# A Nanobody Interface on a Txe/YoeB Family Toxin

The surface considered here spans several strands, their neighboring loops and the edge of a helix on the target, a bacterial Txe/YoeB family addiction module toxin. The binder is a nanobody with three variable loops, CDR1 to CDR3. All structures and binding effects described are computed predictions, not measurements.

Target sequence: MEVAFTDDAKVDLNYWKDHNNPKIKERISQLILSIRQHPFKGIGKPEPLKHNLSGMWSRRIDSGNRLVYEVSKERITIHGLRGHYKKR

Starting nanobody: QVQLVESGGGLVQAGGSLRLSCAASGYTGTLLGMGWYRQAPGKERELVAGINLESGSTYYADSVKGRFTISRDNAKNTVYLQMNSLKPEDTAVYYCAARFPREYFELYWGQGTQVTVSS

Here is the predicted structure of the unmutated complex.
């Protein structure tokens, strides 16, 4: 299954390169491998985004960061690799 | 500041139809998703219908599947909810919601529009 990155996701990748955090970079790699093998199960507590408005999923990078992705039949599209929502 | 403006609510007889509109304005760029939630008195706000504005994929609550249709105007950030075969159980305040890039975990909400279905 192909993996693509949006322009926003590429910005997030560059952020992690610039901050040179080996644990986060390794975690992202493990999550992407897991998503390619099983888009809806695996490491990082896969969940549809709350309020399933747009059909996107998340995986946990760490307490403050999520990997956000969309699944189609031919492709996984990574939309974001940084940030976490604030619950109200 | 982003604004979501709903219209098309009102009073309708059971079996009737209404069409809700929601226009998003006050921002630059593209939205990731838009949709409709509803809240009846004493109940939790629930998703009714959503659309992914990049793929065009749609999502419906089981209780409205086959009766409600979400659609969009590609030239504008406007979505519509066509509500057919309305039932008294559809009575609620209907809220437009939107999801923006970079804010994947937050929804932006409209003020709501009342839909009342009488028997």
């Amino acid at each position: 299954m192909e993996v693509a990155f949006t322009d926003d996701a590429k910005v997030d990748l560059n952020y992690w390169k610039d901050h040179n955090n080996p644990k986060i970079k390794e975690r992202i790699s493990q999550l992407i491998l897991s998503i390619r093998q099983h888009p809806f199960k695996g490491i990082g507590k896969p969940e549809p985004l709350k309020h399933n408005l747009s059909g996107m999923w998340s995986r946990r990078i760490d307490s403050g960061n999520r990997l956000v992705y969309e699944v189609s039949k031919e492709r996984i599209t990574i939309h974001g690799l940084r940030g976490h929502y604030k619950k109200r | 500041q982003v604004q979501l403006v709903e219209s098309g609510g009102g009073l309708v007889q059971a079996g009737g139809s209404l069409r809700l509109s929601c226009a998003a304005s006050g921002y630059t760029g593209t939205l990731l998703g838009m949709g409709w939630y509803r809240q009846a008195p004493g109940k939790e706000r629930e998703l009714v219908a959503g659309i992914n504005l990049e793929s065009g994929s749609t999502y419906y609550a089981d209780s409205v599947k086959g009766r409600f249709t979400i659609s969009r105007d590609n030239a504008k950030n406007t979505v519509y909810l066509q509500m057919n075969s309305l039932k008294p159980e559809d009575t609620a305040v209907y809220y437009c919601a939107a999801r923006f890039p970079r804010e994947y975990f937050e929804l932006y909400w409209g003020q709501g529009t009342q839909v009342t279905v009488s028997s």

Residues are numbered sequentially along each chain, not by an antibody scheme. Each step makes substitutions in the working design, the best nanobody so far, and is judged against it.

## CDR3 and the base of CDR2

The first step combines R99G and R102Y in CDR3. The starting design has no reliable pose, so neither arginine has known partners. The pair is predicted to be damaging. The variant cannot be placed either, leaving no contacts to explain the result.

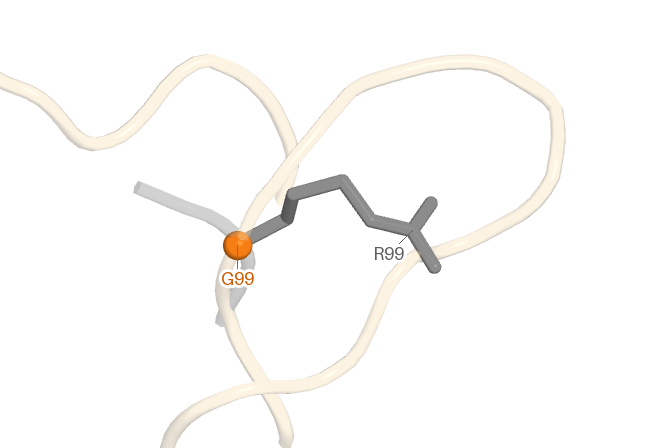
R99G, with the old binder overlaid on the new pose, the old side chain gray and the new orange; target residues, blue elsewhere, are too distant to appear. Dashes in these pictures mark polar contacts in a single prediction; the text counts only contacts that most of the models share.

Step 2, P101L, replaces a CDR3 proline whose contacts are likewise undefined. The substitution is predicted to be advantageous and enters the working design. The nanobody now takes a definite pose, with Leu101 against target Asp8, Val68 and His79. Leucine probably supplies a nonpolar anchor on the strands, and removing proline may also free the loop's backbone.

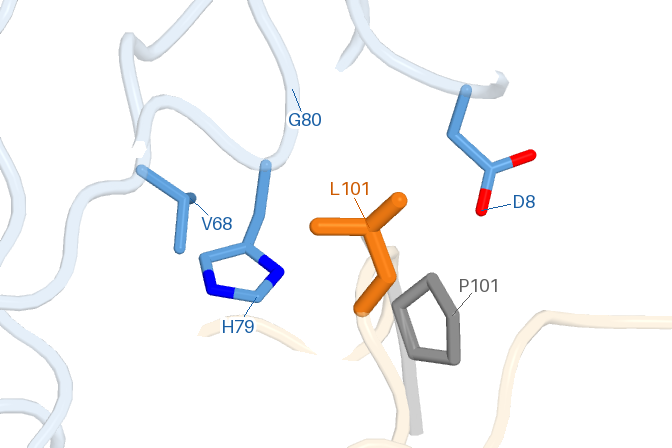
P101L beside target Asp8, Val68, His79 and Gly80, with the old binder overlaid on the new pose.

In step 3, G50Q adds a side chain where a CDR2 glycine only grazes target Leu53. This is predicted to be severely damaging. No dependable pose remains, suggesting that there is too little room here for glutamine.

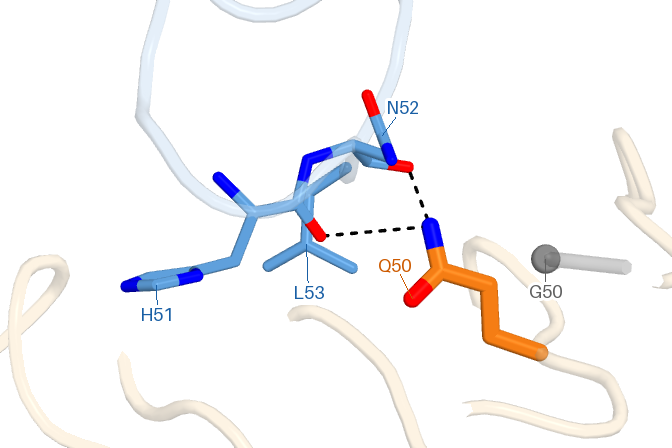
G50Q near target His51, Asn52 and Leu53.

Step 4 pairs R102G with Y104S in CDR3. Binder Arg102 forms a salt bridge with target Asp12 and a hydrogen bond to the backbone of target Arg82, while binder Tyr104 rests on target Leu49, Arg66 and His84. The combination is predicted to be highly damaging, and the pose becomes uncertain. Charge pairing and aromatic packing disappear together, so this step alone cannot separate their roles.

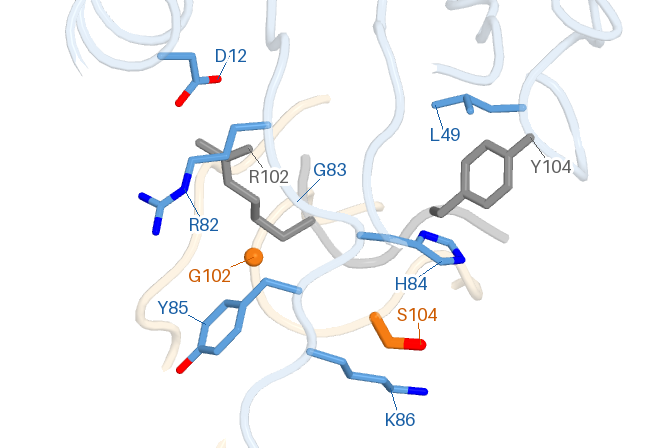
R102G and Y104S overlaid on the earlier pose, near target Asp12, Leu49, Arg82 and His84.

## CDR1 and CDR2 along the helix and strands

Step 5 makes T30Y in CDR1, where threonine hydrogen-bonds to target Asp8. The predicted effect is strongly damaging, with no settled placement. A short hydroxyl side chain appears to suit this carboxylate, whereas tyrosine holds its hydroxyl much farther out.

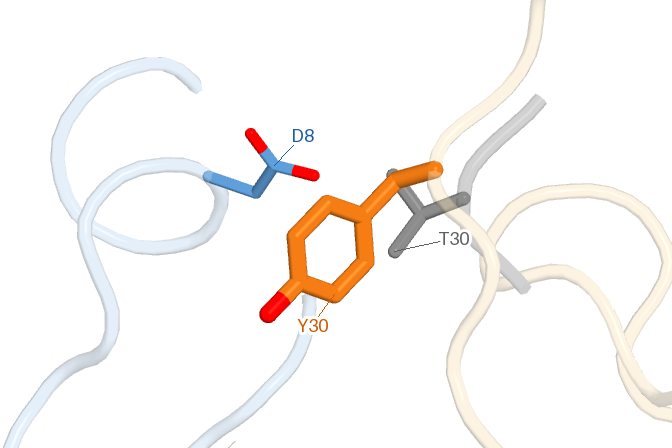
T30Y next to target Asp8.

L32S and N52T come together in step 6. Leu32 in CDR1 lies against target Met56, and Asn52 in CDR2 hydrogen-bonds to target Glu70 and the backbone of target Ser54. Together they are predicted to be damaging, and the complex is no longer well defined. Lost nonpolar contact or threonine's branched shape could be responsible.

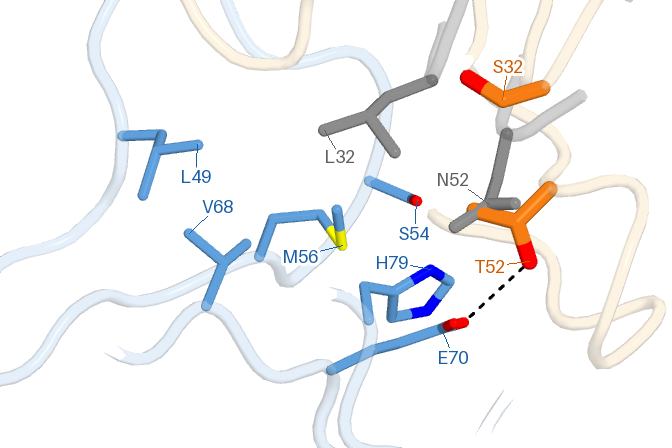
L32S and N52T with target Ser54, Met56, Glu70 and His79.

## CDR3 between the helix and the target loops

Step 7 applies R102G alone, removing the side chain that reaches target Asp12 and Arg82. It is predicted to be damaging and leaves the pose unresolved. The penalty is smaller than in step 4, which implies that losing binder Tyr104 adds a cost there.

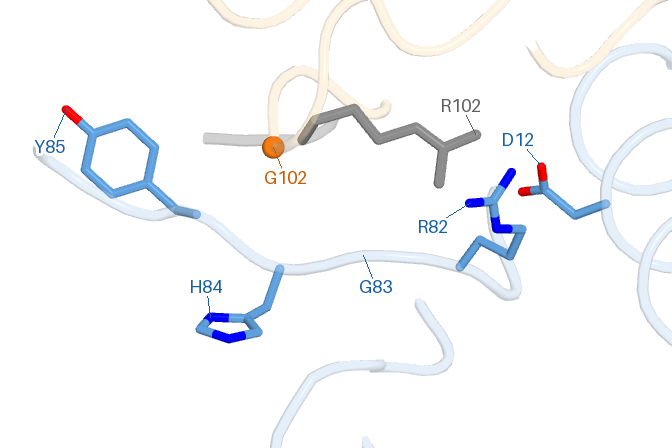
R102G near target Asp12, Arg82 and His84.

Step 8, R102S, exchanges the same salt-bridging arginine for a small polar residue. Serine, too, is predicted to be damaging, again without a reliable pose. Glycine's flexibility is therefore unlikely to be the whole explanation, and arginine's reach and positive charge probably matter.

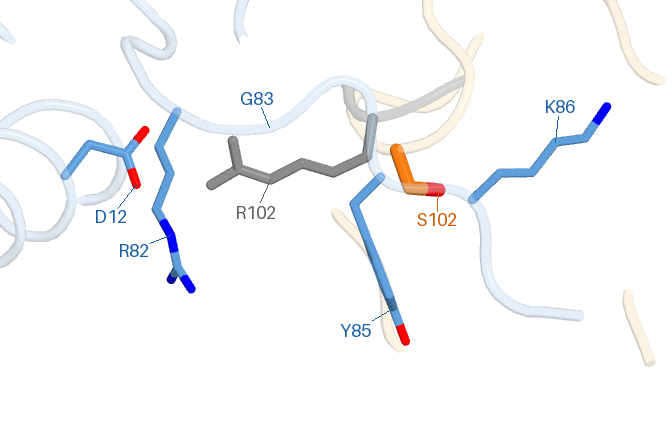
R102S overlaid on the earlier pose, near target Asp12, Arg82 and Tyr85.

Near the end of CDR3, step 9 introduces L107S at a leucine that contacts target His51 and Leu53. The change is predicted to be very damaging. The nanobody loses its defined position, plausibly because serine is too small and polar to cover these side chains.

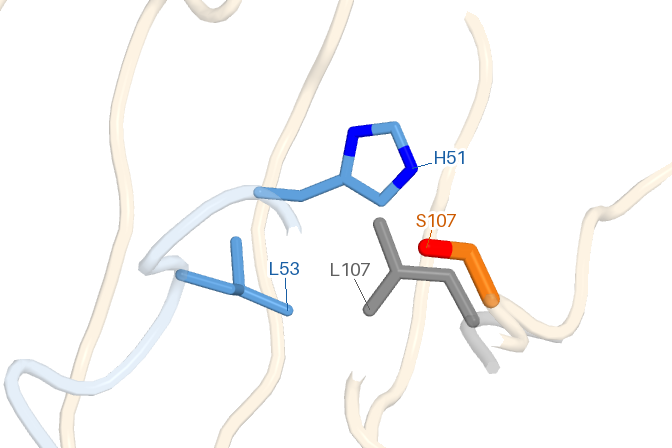
L107S overlaid on the earlier pose, beside target His51 and Leu53.

Step 10 combines R99Q and E106K in CDR3. Binder Arg99 leans on target Leu49 and hydrogen-bonds to the backbone of target Lys50, while binder Glu106 has no consistent partner. The pair is predicted to be strongly advantageous, and both substitutions are carried forward.

Binder Gln99 keeps the backbone bond and adds a hydrogen bond to target Ser54, whereas binder Lys106 merely brushes target His51. New hydrogen bonds also link binder Tyr59 to the backbone of target Ser54, and the backbone of binder Phe105 to target His51. The nanobody seems to seat better on this target loop, although neither substitution can be credited separately.

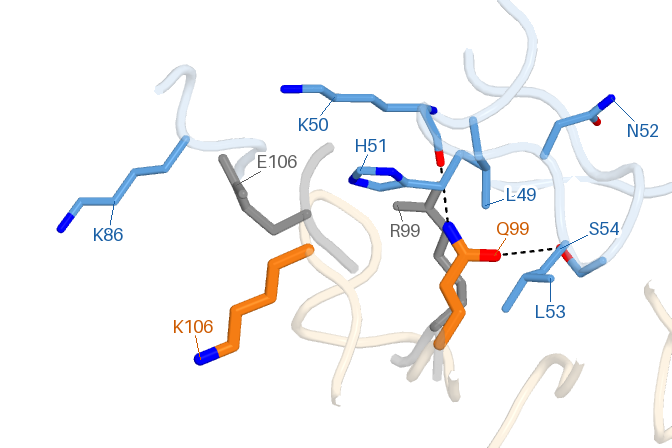
R99Q and E106K with target Leu49 through Ser54 and Lys86.

In step 11, Y104R replaces the CDR3 ring that now lies on target Leu49 and Val68. Arginine is predicted to be damaging here. It retains both contacts and bonds to the backbone of target Gly83, but binder Gln99 loses target Ser54 and binder Leu101 loses target Val68. An aromatic ring may support its neighbors on this nonpolar patch better than a flexible, charged chain.

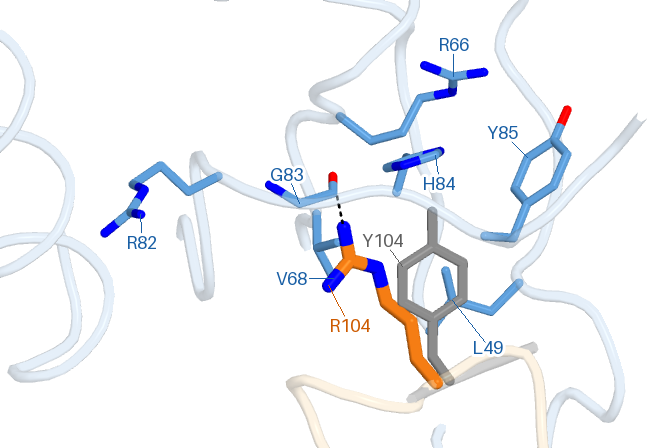
Y104R among target Leu49, Arg66, Val68, Gly83 and His84.

## Around the target's His51 loop and Asp8

Step 12 joins M34Y in CDR1 with L107T in CDR3. The methionine is in marginal contact with target Leu53, and the leucine covers target His51 and Leu53. The prediction is that the pair is severely damaging. The pose shifts, with binder Tyr34 just reaching target Asn52 and binder Thr107 skimming target Lys50. Framework Leu47 meets target His51, but binder Asn52 loses target Glu70 and binder Tyr59 leaves target Ser54. Either added bulk or reduced nonpolar cover could drive the shift.

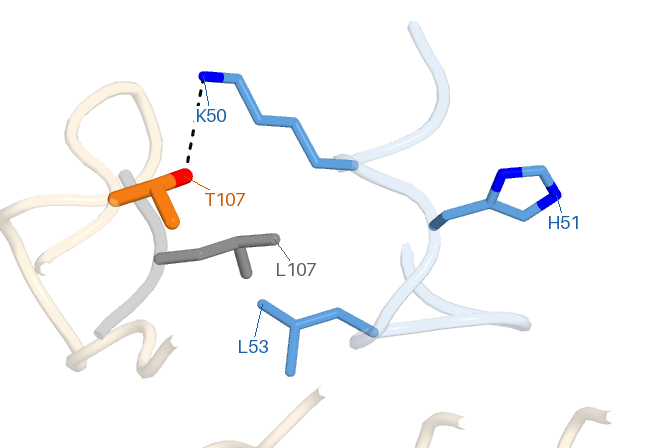
L107T near target Lys50, His51 and Leu53.

Step 13, L107F, enlarges that same leucine over target His51 and Leu53. The larger residue is predicted to be damaging. Phenylalanine keeps both contacts, and binder Tyr104 gains packing against target His84, but the hydrogen bonds from binder Gln99 and Phe105 to target Ser54 and His51 disappear. The ring probably disturbs the fit of nearby CDR3 residues.

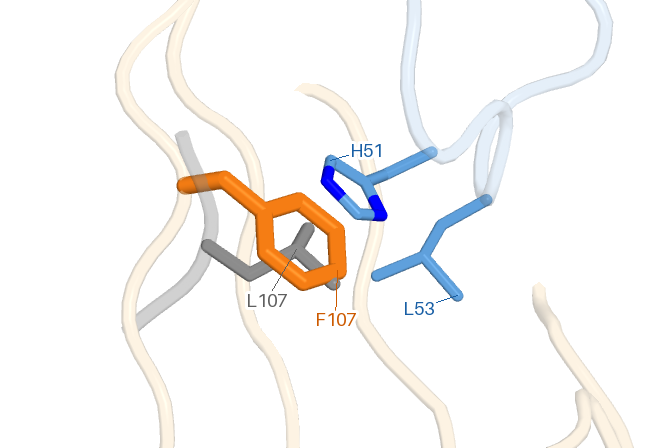
L107F beside target His51 and Leu53.

Step 14 repeats T30Y in the current working design, where the threonine still bonds to target Asp8. Once more it is predicted to be strongly damaging. This time a pose persists, with tyrosine lying against target Asp8 and hydrogen-bonding to target His79, while binder Leu101 loses its contact with Asp8. The new interactions apparently cannot replace those around the aspartate.

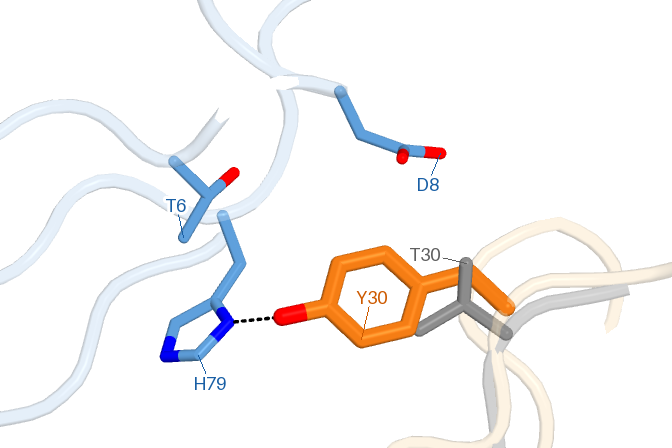
T30Y with target Thr6, Asp8 and His79.

G35S, in step 15, alters a CDR1 glycine that lightly touches target Leu53. The addition is predicted to be damaging. Serine finds no lasting partner, and binder Tyr59 loses its contacts with target Ser54 and Gly55, so the effect is probably indirect.

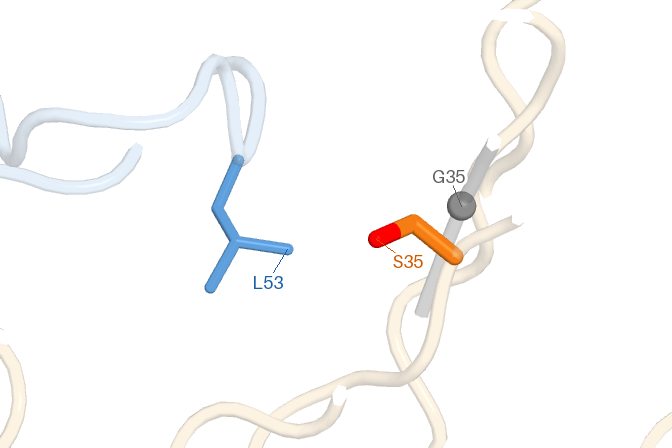
G35S near target Leu53.

Step 16 makes Y59H in CDR2. The tyrosine lies along target Leu53, Ser54 and Gly55 and bonds to the backbone of Ser54. Histidine is predicted to be tolerated, with essentially no change, and the working design keeps tyrosine. The new ring rests on target Asn52 and Leu53 and bonds to their backbones, apparently an even exchange along the same loop.

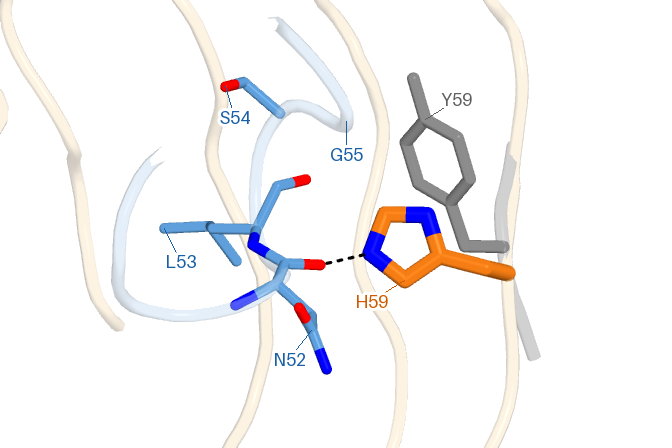
Y59H alongside target Asn52, Leu53, Ser54 and Gly55.

## The target's C-terminal loop, Met56 and Glu70

Step 17 couples R102G with F105L in CDR3. The arginine engages target Asp12 and Arg82, while the phenylalanine contacts target Tyr85 and Lys86 and bonds through its backbone to target His51. This pairing is predicted to be highly damaging, and no clear pose emerges. Arginine's loss probably contributes, as in step 7, but the share due to F105L is unknown.

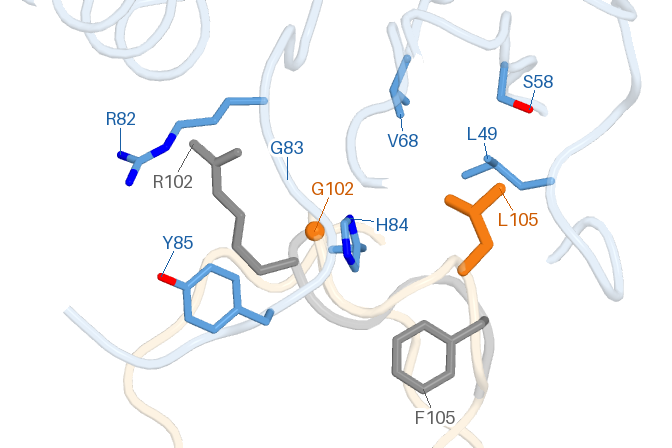
R102G and F105L near target Leu49, Arg82, His84 and Tyr85.

In step 18, L32E places a carboxylate where the CDR1 leucine meets target Met56. Glutamate is predicted to be very damaging, leaving the placement uncertain. Burying a charge against methionine is likely to be costly, and a preference for a nonpolar residue would also fit step 6.

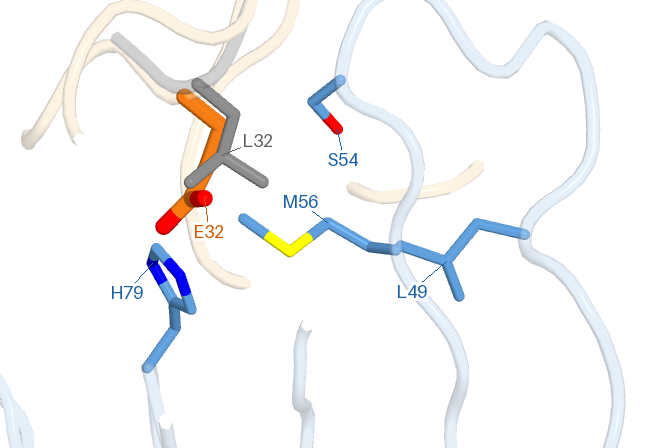
L32E with target Leu49, Ser54, Met56 and His79.

Step 19, N52S, shortens the CDR2 asparagine that touches target Ser54 and hydrogen-bonds to its backbone and to target Glu70. Serine is predicted to be advantageous and joins the working design. It keeps only the bond to target Glu70, while binder Leu32 gains contact with target His79. The smaller side chain may let CDR1 settle closer to the strands.

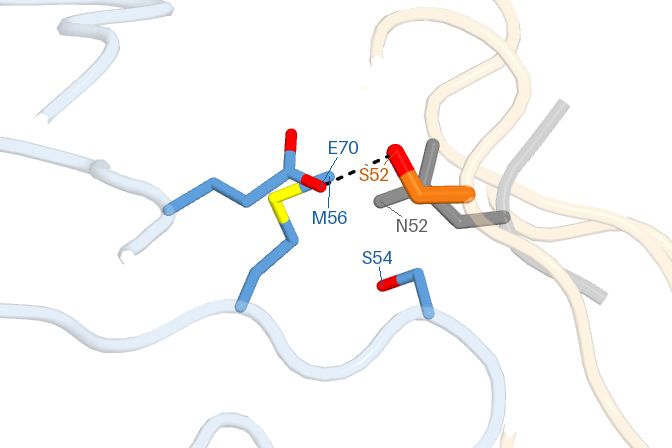
N52S near target Ser54, Met56 and Glu70.

## The interface as a whole

The best design carries N52S, R99Q, P101L and E106K. It is predicted to be far better than the starting nanobody, and its interface is modelled with confidence.

Final sequence: QVQLVESGGGLVQAGGSLRLSCAASGYTGTLLGMGWYRQAPGKERELVAGISLESGSTYYADSVKGRFTISRDNAKNTVYLQMNSLKPEDTAVYYCAAQFLREYFKLYWGQGTQVTVSS

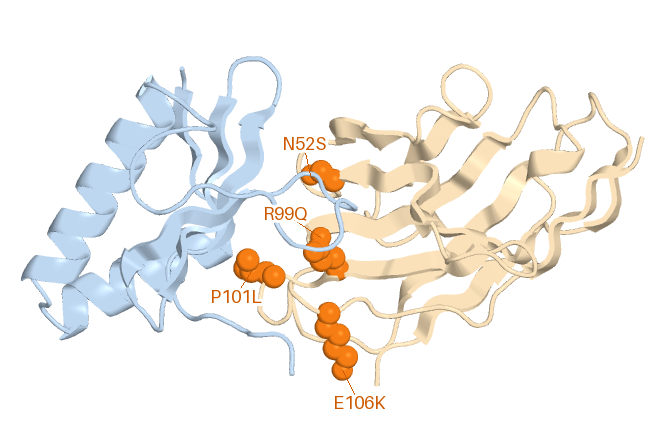
The final complex, with the target pale blue, the binder pale orange and side chains that differ from the start as orange spheres.

The predictions favor an interface carried largely by CDR3. Its nonpolar contacts come from Leu101 on target Val68 and His79, aromatic Tyr104 on target Leu49 and Val68, and Leu107 on target His51, where neither serine nor phenylalanine matches leucine. Binder Phe105 covers target His84 and Tyr85, though it is never varied alone. Among the binder's polar residues, the long, positive Arg102 pairs with target Asp12, and the neutral Gln99, favored together with Lys106, bonds to target Ser54.

Elsewhere on the binder, the predictions favor short hydroxyl side chains facing carboxylates, with Thr30 at target Asp8 and Ser52 at target Glu70. Binder position 32 suits a leucine against target Met56, and position 59 accepts either tyrosine or histidine. They argue against enlarging the binder's Thr30, Gly35 or Gly50, shortening its Arg102, or placing charge at its positions 32 and 104. On this surface, a new contact is not expected to help when it comes at the cost of the hydrogen bonds and packing of neighboring residues.